# Shaping a minibinder for a nicotinamidase-related amidase

An aspartate, with a glutamate right beside it, marked one edge of the site on our target, a nicotinamidase-related amidase from Micromonosporaceae. Next to their loop lay an alanine-rich helix. Every structure and binding outcome here was computed, and none was measured.

The target sequence: MARSYLGHVLPDRLDLKIEPTRTALLVVDMQNDFVHDDGYCAKAFGTAMVAGFQSVVAPIARLVAAARAAGVAVLYCRVVQHPDGSLASPVWLADNLRHGFEPLHCMRGTWGWEIVDELAPQPGDVVFEKLRRSAFVGTQLENLLRSRDIRSLVVTGVAGTGCVESTVRDAIERDYFTVVPADCIANNNAELTAACEPAFRALLAPEDWTTSDQVVAVWSGS

The starting binder, with two helices and 64 residues: MSRRERRRKRREYLRSRIASYAAFIPYLIRALKKEKNPELRKELAKEIERISRLLAKLIEELRR

## F24L and E47Q

Versus the starting design, F24L with E47Q was predicted to bind better. In the binder's first helix, Leu24 kept phenylalanine's packing on target Ala58 and Glu118 but released Ala61. In the second, Gln47 traded glutamate's salt bridge with target Arg68 for a hydrogen bond to the Ala61 backbone and packing on Ala61 and Ala65. An amide can donate a hydrogen bond where a carboxylate cannot, though neither replacement was tested alone. This mutant became the parent sequence.

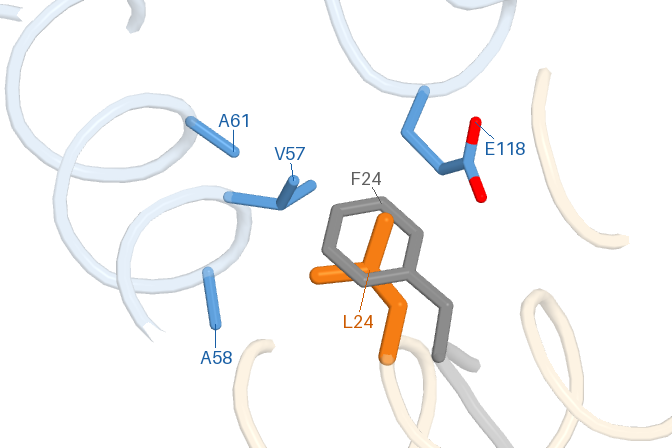
F24L near target Ala58, Ala61 and Glu118, with the old side chain gray, the new one orange and target residues blue. The close-ups each come from a single predicted structure, whose polar contacts are dashed; the text goes by what most predictions agree on, which may be fewer bonds.

## L54K

The L54K mutant was judged equivalent to the parent sequence in predicted binding. In the second helix, leucine had only grazed target Asp117, whereas lysine hydrogen-bonded to its backbone. But binder Arg50 lost its bonds to the Asp117 and Glu118 backbones, perhaps cancelling the gain. Leucine stayed.

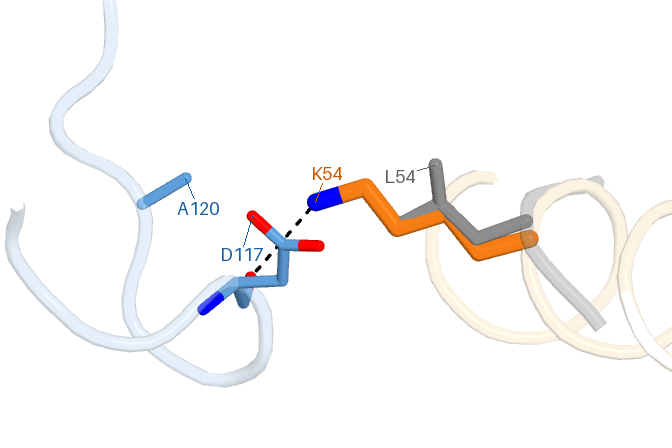
L54K beside target Asp117 and Ala120.

## Q47I

Introducing Q47I sharply lowered predicted binding. No reliable pose emerged, so any explanation is inference: isoleucine's side chain could not make glutamine's hydrogen bond to target Ala61. The parent sequence stood.

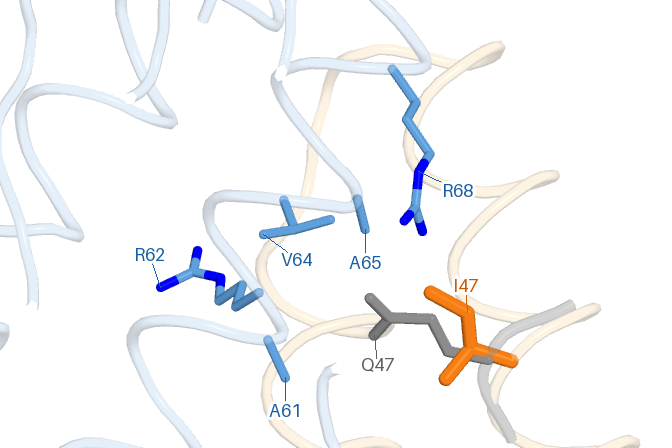
Q47I, overlaid on the parent pose, near target Ala61, Ala65 and Arg68.

## E39F

With E39F, modelled recognition of the target deteriorated badly. Glu39, early in the binder's second helix, had rested on target Ala69. The mutant could not be placed confidently and was dropped; perhaps this spot suited a flexible chain better than a rigid ring.

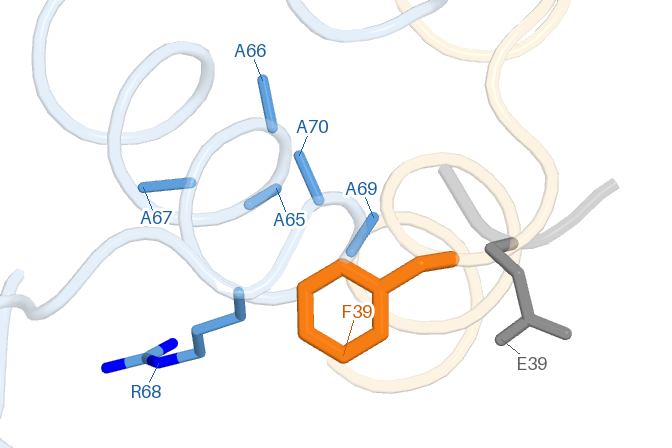
E39F, overlaid on the parent pose, near target Ala65, Arg68 and Ala69.

## Y13H, L28M, A31V and L40I

Computationally, the binder carrying Y13H, L28M, A31V and L40I bound very unfavorably compared with the parent sequence. Its Tyr13 had packed on target His36, Asp38 and Trp111, Leu28 had brushed Ala61, Ala31 had met Arg62, and Leu40 had covered Ala65, Ala66 and Ala69. Branching near the backbone might have spoiled that close fit, but with no dependable pose, no single replacement could be blamed. All were discarded.

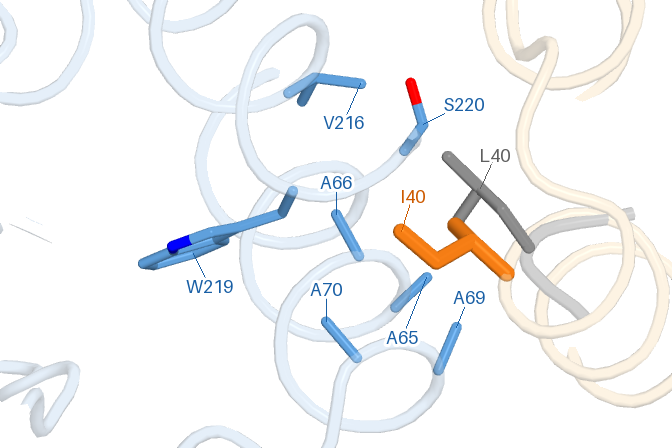
L40I, overlaid on the parent pose, near target Ala65, Ala66 and Ala69.

## L24F and Q47L

Versus the parent sequence, L24F with Q47L was expected to bind far worse. The pose became uncertain, and neither was kept. Phenylalanine restored bulk where leucine had met target Ala58 and Glu118, while Leu47, like isoleucine, lacked an amide for Ala61, a plausible shared cause.

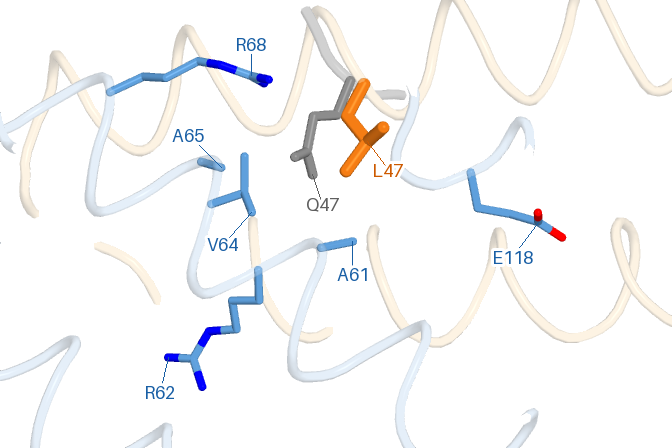
Q47L near target Ala61, Ala65 and Arg68.

## E35F and N37Q

The mutant with E35F and N37Q was judged far weaker in predicted binding. In the binder's connecting loop, Glu35 had skimmed target Val216 and Ser220, and Asn37 had hydrogen-bonded to the Ser220 backbone. A longer amide or an added ring might have upset this arrangement. The pair gave no trustworthy pose and was set aside.

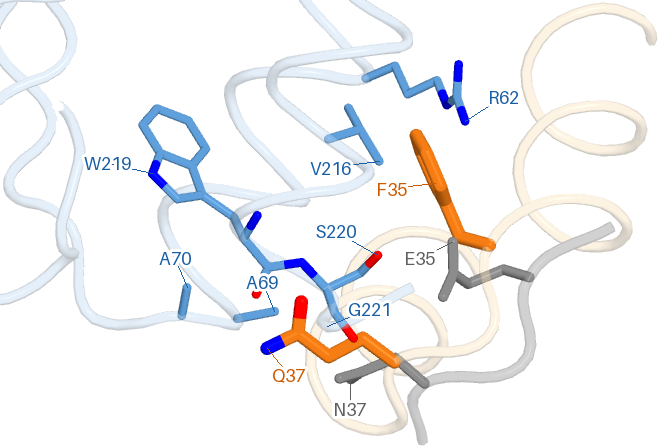
E35F and N37Q, overlaid on the parent pose, near target Val216 and Ser220.

## E39K

Introducing E39K raised predicted binding. Lysine packed on target Ala69 just as glutamate had, and binder Arg17 lost a hydrogen bond to target His36, so the contacts did not explain the gain. The charge reversal may have suited the target's acidic surface at longer range. This mutant became the parent sequence.

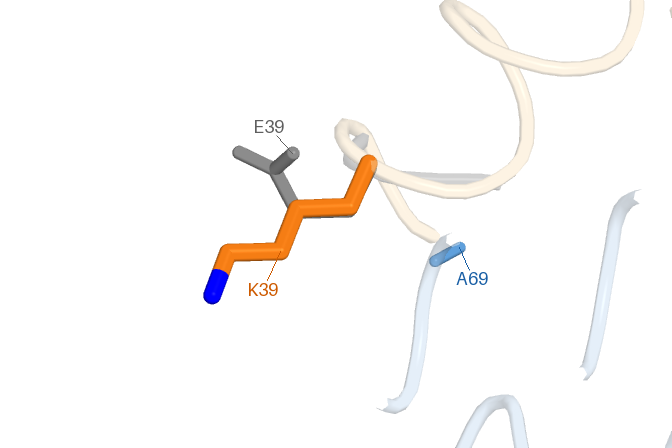
E39K beside target Ala69.

## S16R and N37S

Once S16R and N37S were made, computed recognition deteriorated steeply. Ser16, in the binder's first helix, had hydrogen-bonded to target Asp37. In the binder's loop, serine may have been too short to reach target Ser220 as asparagine had. No credible pose settled the question, and neither was retained.

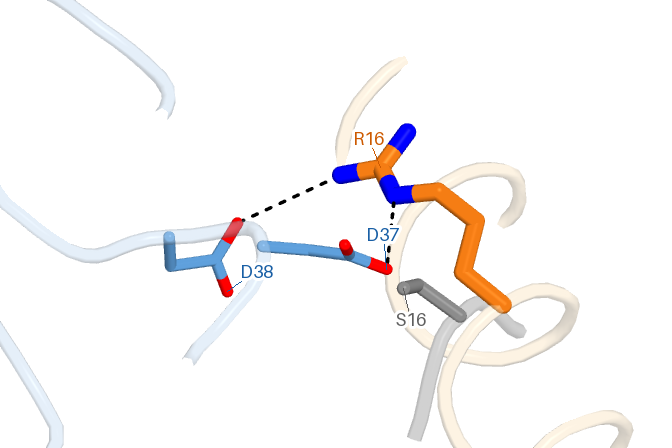
S16R near target Asp37 and Asp38.

## S16R and R64Q

Computationally, the binder carrying S16R and R64Q compared very poorly with the parent sequence. It had no convincing pose and was dropped. Arginine again replaced the serine bonded to target Asp37, while the binder's terminal Arg64 had made no lasting contact. Suspicion fell on S16R, but it had not been tested alone.

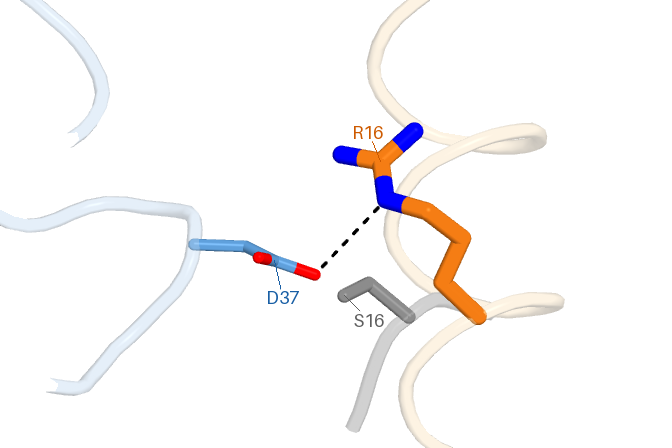
S16R beside target Asp37.

## S20A and L44Y

Versus the parent sequence, S20A with L44Y was predicted to bind much worse. Alanine removed the first-helix hydroxyl bonded to target Glu118, and tyrosine may have crowded Ala65, where the second helix's Leu44 had packed. The placement was unreliable, and both were discarded.

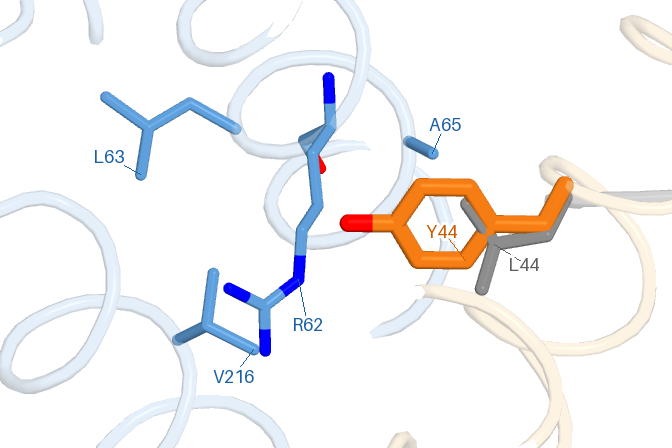
L44Y, overlaid on the parent pose, near target Arg62 and Ala65.

## R17E and Y27F

The mutant with R17E and Y27F was judged far poorer in modelled binding. In the first helix, Arg17 had formed a salt bridge with target Asp117, which glutamate would probably repel. Tyr27, which had packed on target Ala58, Pro59 and Arg62, lost only its hydroxyl. Charge seemed the likelier cause, though no firm pose supported this. Neither was kept.

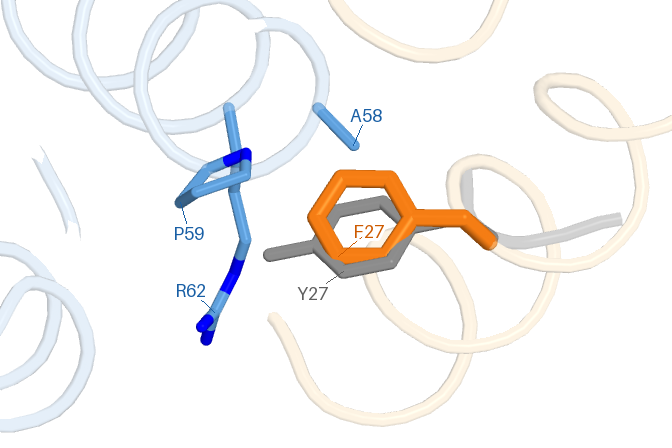
Y27F, overlaid on the parent pose, near target Ala58, Pro59 and Arg62.

## Y21L and E43K

Introducing Y21L and E43K greatly lowered predicted binding. Binder Tyr21 had hydrogen-bonded to target Asp117 and packed on it and Glu118; leucine offered neither hydroxyl nor ring. Binder Glu43 had lain against target Ala65, Arg68 and Ala69, where lysine risked repulsion from the arginine. Either could explain the unresolved pose, and the parent sequence stood.

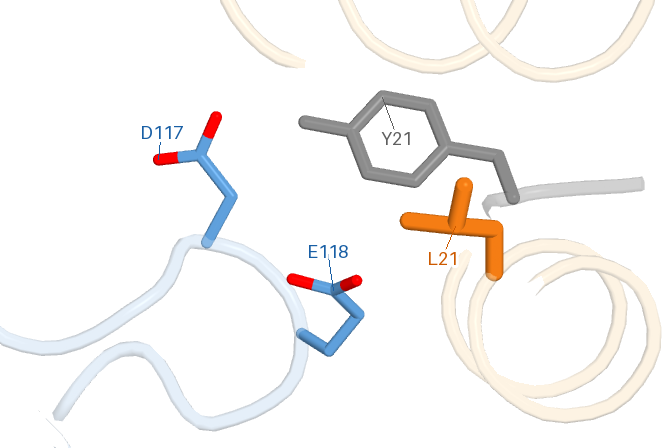
Y21L beside target Asp117 and Glu118.

## L54K

When L54K was made alongside Lys39, predicted recognition continued essentially unaltered. Lysine again reached the target's Asp117 backbone, while binder Arg50 lost its backbone bonds and approached the like-charged target Arg68. Binder Ile51 also left target Glu118. The apparent trade was not carried forward.

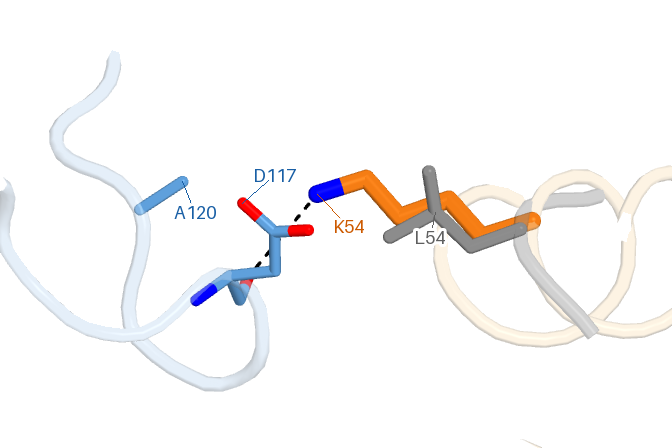
L54K near target Asp117 and Ala120.

## S16R, S20K, I51F and L54K

Computationally, the binder carrying S16R, S20K, I51F and L54K bound favorably compared with the parent sequence. Arg16 turned serine's hydrogen bond into salt bridges with target Asp37 and Asp38, so arginine was tolerable there in this company. Lys20 bonded to target Gln54 where serine had held Glu118, and Phe51 packed on Glu118 as isoleucine had. Lys54 now formed a salt bridge with target Asp117, while binder Arg17 switched its own from Asp117 to Glu118. Better charge pairing plausibly helped, but no replacement could take sole credit. All four were kept.

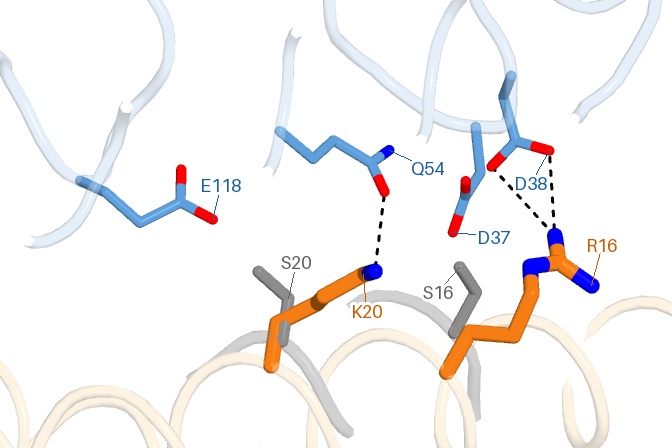
S16R and S20K near target Asp37, Asp38, Gln54 and Glu118.

## What the target favored

That last mutant was the best overall, with a confidently modelled interface and far better predicted binding than the start.

The final sequence: MSRRERRRKRREYLRRRIAKYAALIPYLIRALKKEKNPKLRKELAKQIERFSRKLAKLIEELRR

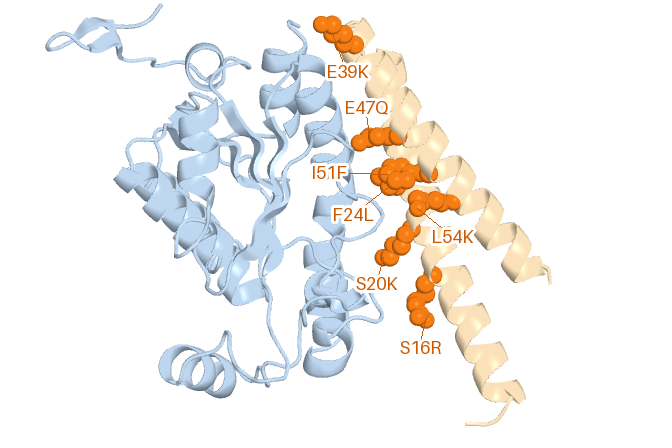
The final complex, with the target pale blue, the binder pale orange and side chains that differ from the start as orange spheres.

The predictions favored positive side chains at binder positions 16, 17 and 54, facing target Asp37, Asp38, Glu118 and Asp117, although Lys54 alone brought no gain. Binder Tyr21 and Phe51 supplied rings against Glu118. Along the target's alanine-rich helix, the preferred design placed Tyr27 and leucines at 24, 40 and 44, with lysine at 39. Binder amides at 37 and 47 held the target backbone at Ser220 and Ala61.

The clearest things to avoid were a hydrophobic replacement for Gln47 and phenylalanine at 39. On weaker evidence from combined replacements, the predictions also disfavored an acid at 17, lysine at 43, extra bulk at 44, and giving up Tyr21 or Asn37.